Student: How does the starting nanobody sit on its target, an RsaL-like HTH domain-containing protein from Betaproteobacteria?

Target: MKLKIYTGAEVRELRRKLHLNQSEFWAPFQTTQSGGSRYESGREIPDPVQVLLNIAFGTDAKAAAIFDELRAFGNPKNKAKAAQGEAK

Starting binder: EVQLVESGGGVVQPGGSLRLSCAASGFTLSDNDMYWYRQAAGIERELIASIRSDGKTHYADSVKGRFTISRDNSENTMYLQMNSLRAEDTGLYYCVKRELEGKLSLVGNRVWGQGTLVTVSS

Modelled complex:
Amino acid sequence: MKLKIYTGAEVRELRRKLHLNQSEFWAPFQTTQSGGSRYESGREIPDPVQVLLNIAFGTDAKAAAIFDELRAFGNPKNKAKAAQGEAK
Amino acid sequence: EVQLVESGGGVVQPGGSLRLSCAASGFTLSDNDMYWYRQAAGIERELIASIRSDGKTHYADSVKGRFTISRDNSENTMYLQMNSLRAEDTGLYYCVKRELEGKLSLVGNRVWGQGTLVTVSS
């Protein structure tokens, strides 16, 4: 599985395509309007937010693989499930 | 072994220009998304430019119109052309590659160069 590093400019493009203001767009990422504005301008987006962006804007397969990897980390009995998700 | 080596930093007056280079080894640069970051003392690291494997580029607002990212695939080298430099452009500049995630990590390791220092002063 390959995570993408979203740039602030790219996220601004995504937001504009969705016709959302900064408050609306950034709220699901637990990010304030001012924080989101700084990210869109070029402030480094923290890795936890990058993971959420990959879930939100990635393919269904990528989103599932991220979720399964986290579940397998927190609960080792889910390790076989995460491997199947990556293969899909 | 994946390695990134930055060069081209130096001292320059406001309004001047520099071209930074990032020599890559251990992978094909054009098959990867590549990034330039910078960090001034006491300030959080800033992602200032990126070039996707398909050639699409993005820039931070602070540098858009002044900086140009490019690559030379035959030399496996990425560049950052910096024009109209300002004092606030002073900092340590890094080229960065996204590493593929390990099985236990969703947050990918980044491969960083050691950085090249740019000082813009009158």
């Amino acid at each position: 599985m390959k995570l993408k590093i979203y740039t602030g400019a790219e996220v601004r493009e995504l937001r504009r395509k969705l016709h959302l203001n900064q408050s609306e767009f950034w709220a699901p990422f637990q990010t304030t309007q001012s924080g989101g504005s700084r990210y869109e301008s070029g402030r480094e987006i923290p890795d936890p937010v990058q993971v959420l962006l990959n879930i939100a804007f990635g393919t269904d397969a990528k989103a599932a693989a991220i979720f399964d990897e986290l579940r397998a980390f927190g609960n080792p009995k889910n390790k076989a499930k995460a491997a199947q998700g990556e293969a899909k | 072994e994946v390695q990134l080596v930055e060069s081209g930093g130096g001292v320059v007056q406001p309004g001047g220009s520099l071209r930074l280079s990032c020599a890559a080894s251990g992978f094909t640069l054009s098959d990867n998304d590549m990034y330039w970051y910078r960090q001034a003392a006491g300030i959080e690291r800033e992602l200032i430019a990126s070039i996707r494997s398909d050639g699409k580029t993005h820039y931070a607002d602070s540098v858009k119109g002044r900086f140009t990212i490019s690559r030379d695939n035959s030399e496996n080298t990425m560049y950052l052309q910096m024009n109209s430099l300002r004092a606030e452009d002073t900092g340590l500049y890094y080229c960065v590659k996204r590493e593929l995630e390990g099985k236990l990590s969703l947050v990918g390791n980044r491969v960083w160069g050691q950085g090249t220092l740019v000082t813009v002063s009158s």

Tutor: Every structure and outcome we discuss is computed rather than measured. Numbering runs sequentially along each chain, without an antibody scheme.

The binder's Y35 in CDR1, R52 in CDR2 and R98 in CDR3 hydrogen-bond to the backbone of the target's N-terminal loop. Its framework lies along target S41 to E44, with binder D61 forming a salt bridge to target R12. In CDR3, L106 rests against the target's helices and R110 pairs with target D47.

Student: Are the binder changes Y35R and R110K together a gain or a loss?

Tutor: A predicted loss. Before the changes, both residues lie against target I5, with Y35 bonding to its backbone and R110 also reaching target D47. The variant has no reliable pose, so its contacts are unknown, and neither change can be blamed alone.

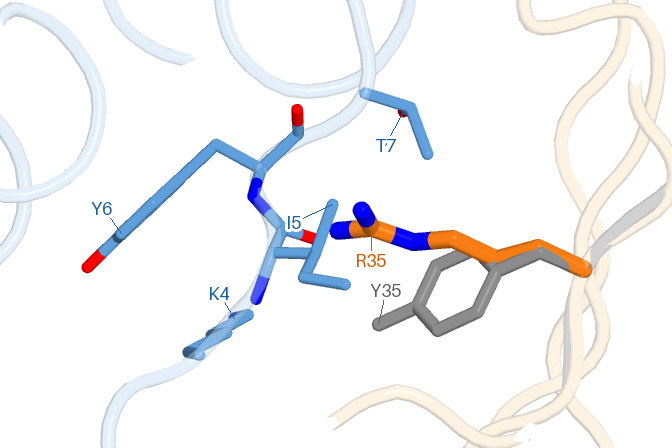
Y35R overlaid on the earlier pose near target K4, I5, Y6 and T7, with the old side chain gray, the new one orange and target residues blue. Here and below, any dashes link polar atoms that lie close in one sampled model; only those that persist from model to model count as bonds in the text.

Student: Does pairing Y35S with R52Q hurt binding?

Tutor: Yes, predicted binding suffers. Binder R52 lies along target K4 despite their like charges, bonds to the I5 backbone and forms a salt bridge with E10. Glutamine lacks that charge and serine lacks tyrosine's ring. Either could matter, but the new pose is too uncertain to say.

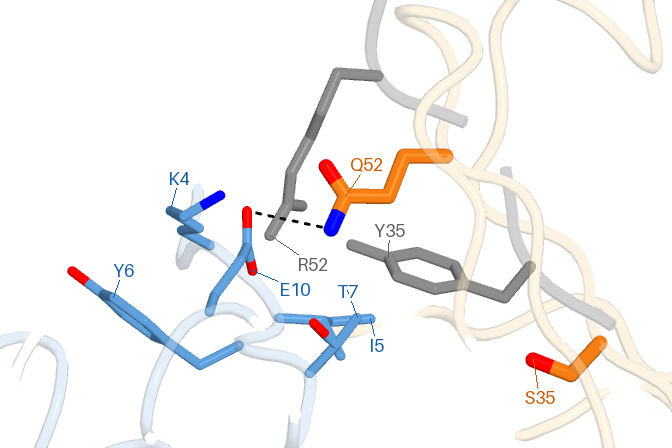
R52Q and Y35S near target K4, I5 and E10.

Student: What is the expected affinity change for H58V?

Tutor: A predicted decrease. H58 in the binder's CDR2 rests on target T7, A9 and E10. The valine variant cannot be placed with confidence, though a short, nonpolar side chain may be a poor match for this partly polar patch.

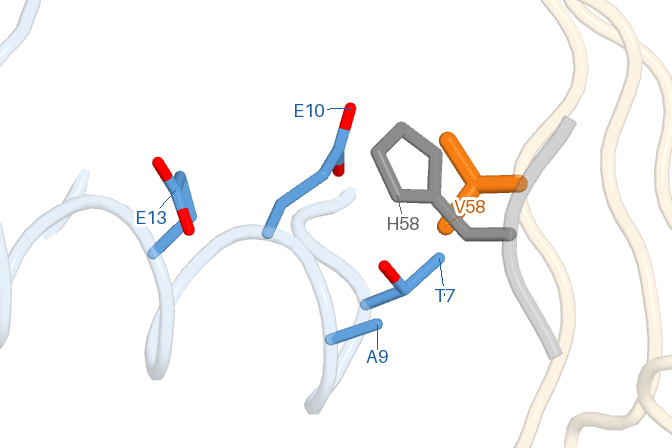
H58V near target T7, A9, E10 and E13.

Student: Is L100H worse than the best design so far?

Tutor: No, it is predicted to be equivalent. Histidine leans on target K2 just as leucine does from this CDR3 position. Binder V107 loses contact with target D47, at no apparent cost.

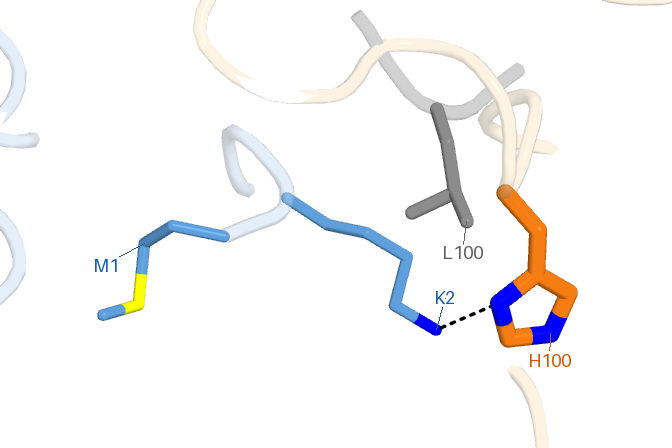
L100H beside target M1 and K2.

Student: Does K103N gain affinity?

Tutor: No, computed affinity is about unchanged. Binder K103 has no stable partner, and asparagine only grazes target E69. Nearby, binder V107 picks up target L3 while binder L106 lets go of target L70.

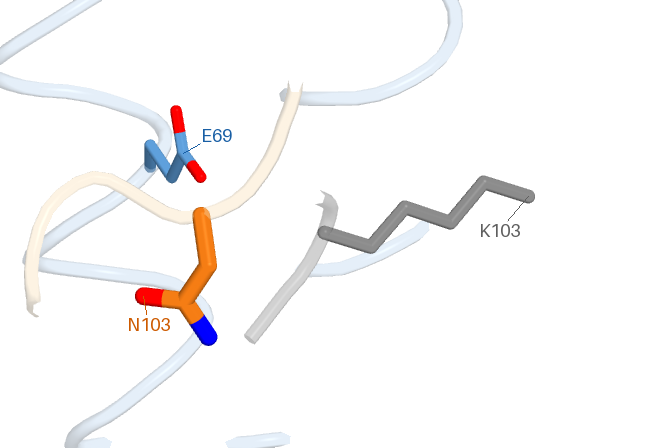
K103N near target E69, with the old binder overlaid on the new pose.

Student: Suppose S105F were present. Would this be a poorer binder?

Tutor: No, it is modelled as about equally good. Neither serine nor phenylalanine holds a contact with the target here. Binder R45 gains a salt bridge to target E44, and binder H58 slips off target T7. The starting design remains the best so far.

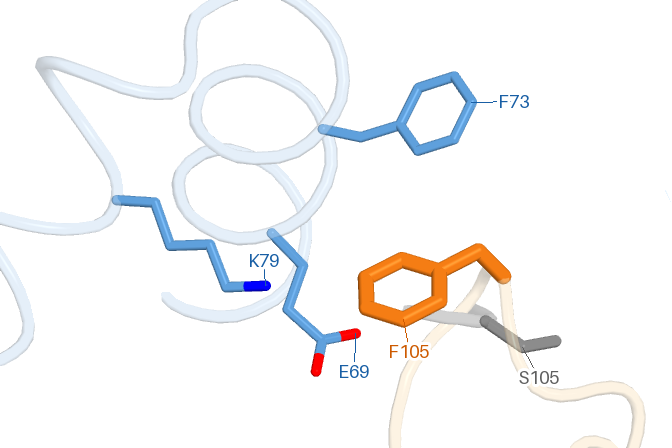
S105F with target E69, F73 and K79.

Student: Is L104N a gain or a loss?

Tutor: Seemingly neither; the prediction is a wash. Leucine and asparagine both merely brush target E69, which may explain why the difference matters little in this pose. Binder V107 again loses target D47.

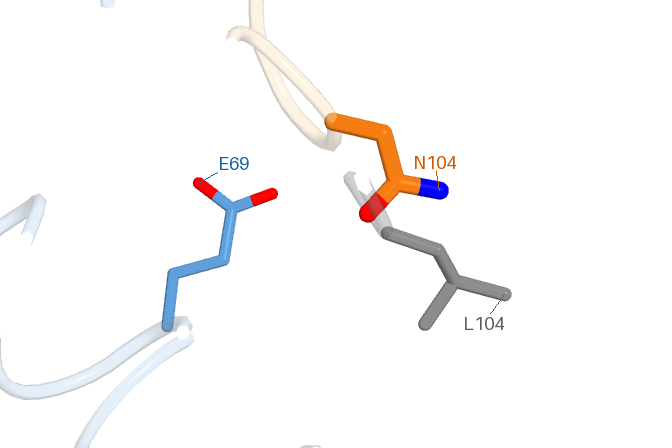
L104N near target E69.

Student: Before I put R52Y on an order sheet, does it hurt binding?

Tutor: Yes, binding is expected to suffer. Tyrosine cannot reproduce arginine's salt bridge to target E10, a plausible cause, although no dependable pose emerges. This round shows that replacing binder R52 alone can be costly.

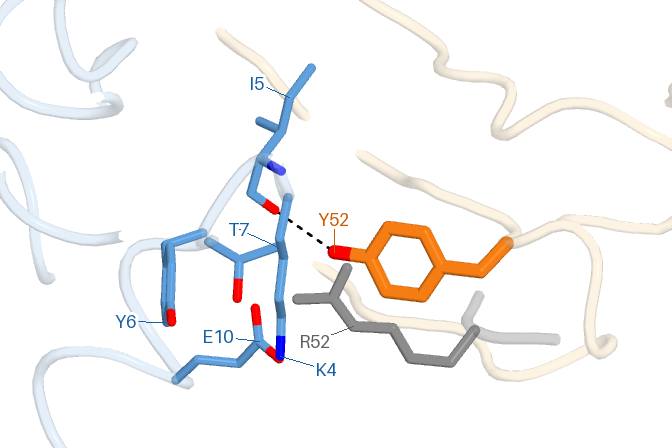
R52Y near target K4, I5 and E10.

Student: What affinity change should I expect from L100D?

Tutor: A predicted increase, so L100D is carried forward. Leucine rests on target K2, whereas aspartate makes no lasting contact in this model. Binder R98 now meets K2, and binder H58 loses target T7. A negative charge near the target's lysine may help, but these contacts do not establish that.

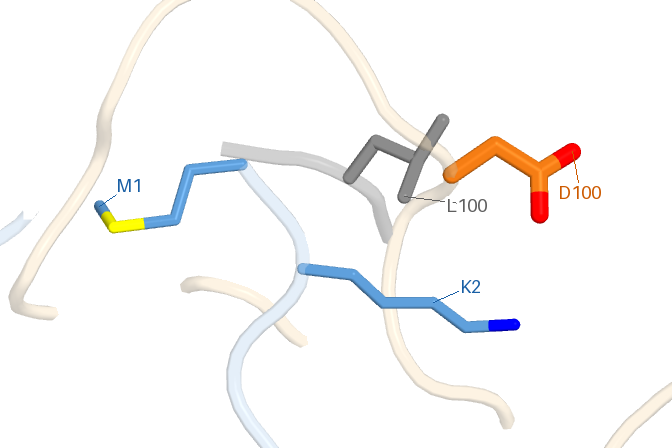
L100D near target M1 and K2.

Student: With L104R added, is binding worse than in the best design so far?

Tutor: Yes, it is predicted to be far worse. In the L100D design, binder L104 sits against target M1 and E69, more engaged than at the start. The arginine variant has no trustworthy pose. Perhaps a long, charged side chain fits badly there, even with a glutamate nearby.

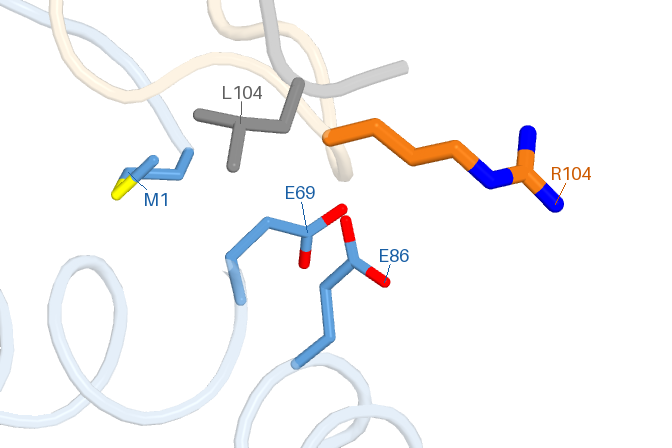
L104R overlaid on the earlier pose near target M1, E69 and E86.

Student: Do H58N and N109T together gain affinity?

Tutor: Yes, computed affinity improves, and both join L100D. Binder N58 keeps histidine's contacts with target A9 and E10, regains T7 and adds a hydrogen bond to E10, as a small polar amide can. Binder position 109 has no stable contact before or after. That makes N58 the tempting explanation, but this round does not separate the changes.

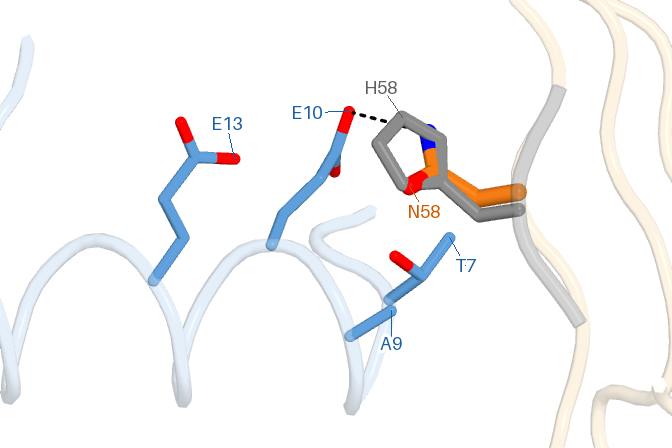
H58N near target T7, A9, E10 and E13.

Student: Suppose L104R were present in this updated design. Would it be a poorer binder?

Tutor: Yes, a much poorer one, by prediction. The binder's leucine now lies against target I66 and E69, and arginine again leaves the pose unresolved. Losing a nonpolar contact with that helix could be the reason.

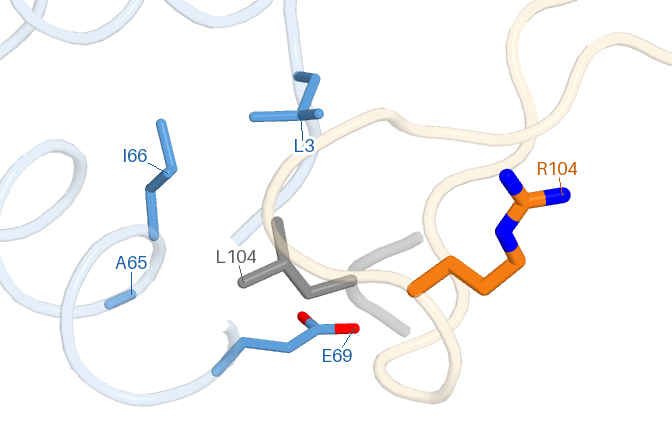
L104R overlaid on the earlier pose near target L3, A65, I66 and E69.

Student: Is R52S a gain or a loss?

Tutor: A predicted loss. Serine keeps none of arginine's contacts with target K4, I5 and E10, probably because it is short and uncharged. The binder's framework also sheds contacts along target G42 to E44, and binder K64 comes near the like-charged target R12. New hydrogen bonds from binder D31 and N32 to target K2 apparently do not compensate.

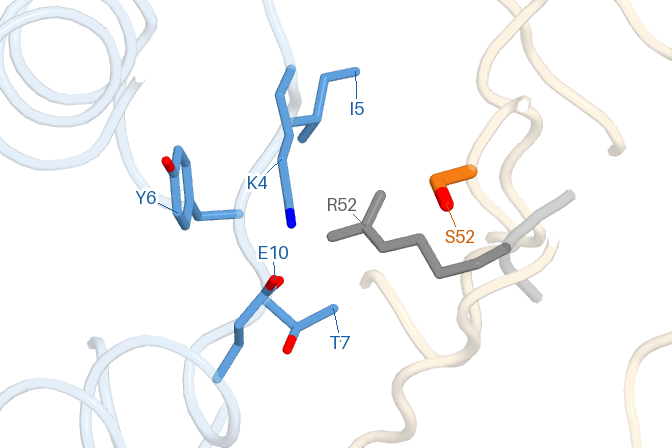
R52S with target K4, I5 and E10.

Student: Does L104F hurt binding?

Tutor: Yes, modelled binding suffers badly. Leucine fits against target I66 and E69, while phenylalanine yields no reliable pose. Being hydrophobic is evidently not enough. Since arginine also fares badly and the smaller asparagine is tolerated in the starting design, size or shape may be the limit.

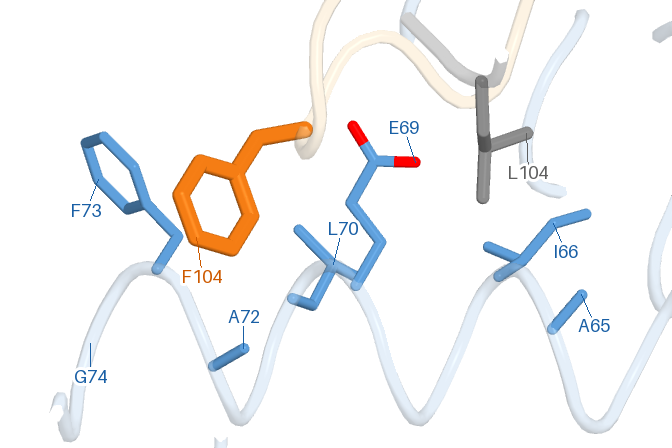
L104F overlaid on the earlier pose near target A65, I66, E69 and L70.

Student: What is the expected affinity change for G108L?

Tutor: A large predicted increase, and G108L is carried forward. Glycine at this CDR3 position hardly reaches target D47. Leucine nestles against target L3, D47 and Q50, although binder R98 stops resting on L3. The new side chain probably fills space that glycine leaves empty, meeting the target's leucine and the carbon portions of its polar neighbours.

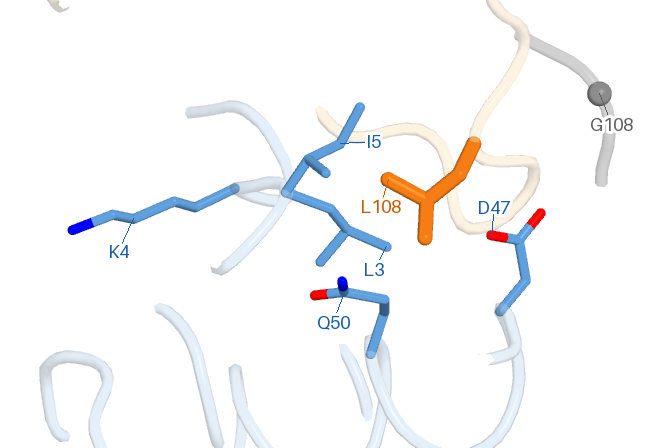
G108L near target L3, D47 and Q50, with the old binder overlaid on the new pose.

Student: Is R52L with S105F worse than the best design so far?

Tutor: Yes, far worse in the prediction. Binder L52 loses arginine's hold on target K4, I5 and E10, and the framework loses backbone hydrogen bonds to target S41 and G42. Binder F105 settles on target A65, I66 and E69, where serine only skims target L3. The other rounds make R52L the likelier culprit, but S105F is not tested alone in this design.

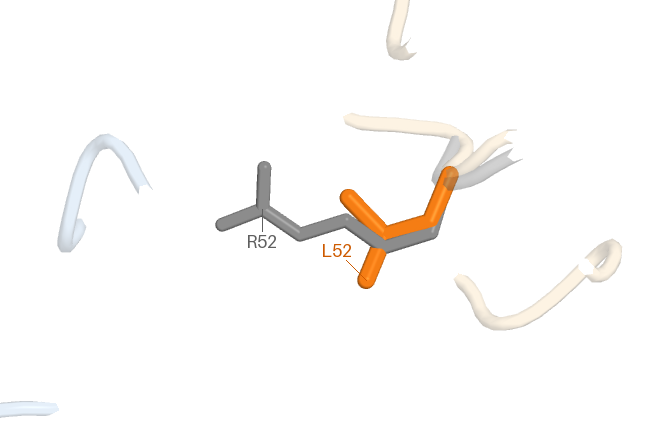
R52L with the old binder overlaid on the new pose and no target residue close enough to draw.

Student: Does D100N gain affinity?

Tutor: No, it reduces predicted affinity, so aspartate stays. In the best design so far, binder D100 forms a salt bridge with target K2. Asparagine is nearly the same size but neutral, and simply rests against that lysine. This suggests that the charge is what helps.

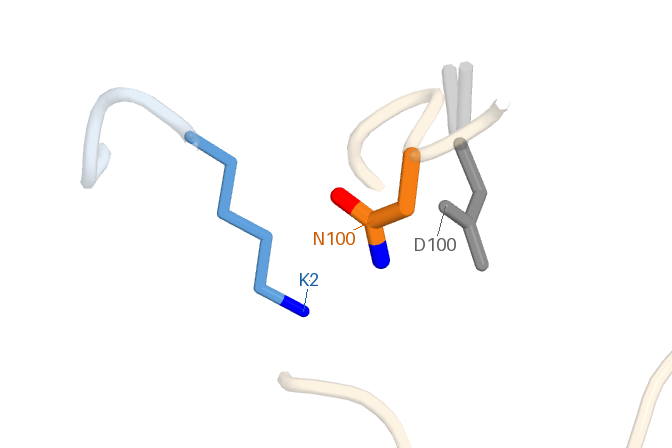
D100N beside target K2.

Student: Which design comes out best overall?

Tutor: The one carrying H58N, L100D, G108L and N109T. It is predicted to bind far better than the start, and its interface is modelled with confidence.

Its sequence is: EVQLVESGGGVVQPGGSLRLSCAASGFTLSDNDMYWYRQAAGIERELIASIRSDGKTNYADSVKGRFTISRDNSENTMYLQMNSLRAEDTGLYYCVKREDEGKLSLVLTRVWGQGTLVTVSS

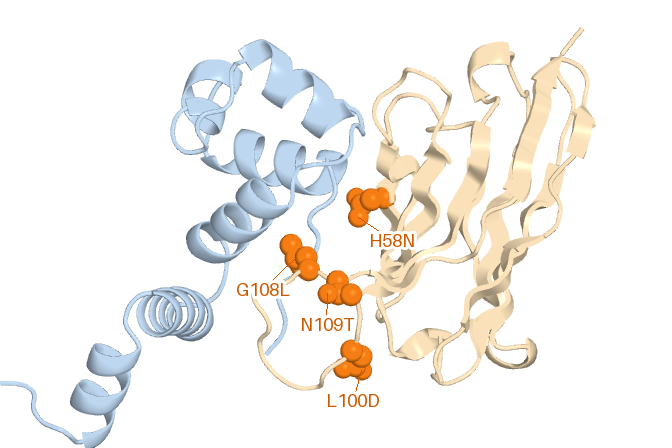
The whole final complex, with the target pale blue, the binder pale orange and the side chains that differ from the start as orange spheres.

Student: What does this target want from a binder?

Tutor: The predictions favor complementary charges around the target's N-terminal region: arginine at binder position 52 for target E10 and the I5 backbone, and aspartate at binder position 100 for target K2. They favor leucine at binder position 108, against target L3, D47 and Q50. Binder N58 and T109 are favored as a pair, though N58 retains only its contact with target A9 in the final model.

Binder Y35, R98 and R110 gather around target I5, binder L104 and L106 cover the target helix from A65 to L70, and the framework holds target R12 and S41 to E44. Several of these positions are never varied, so their importance is inferred from the pose.

As for what to avoid in the binder, the predictions disfavor replacing R52, putting valine at 58, neutralizing D100, and enlarging L104 to arginine or phenylalanine. Both paired changes that remove Y35 also fare worse, while changes at positions with little or no target contact mostly leave predicted binding where it is.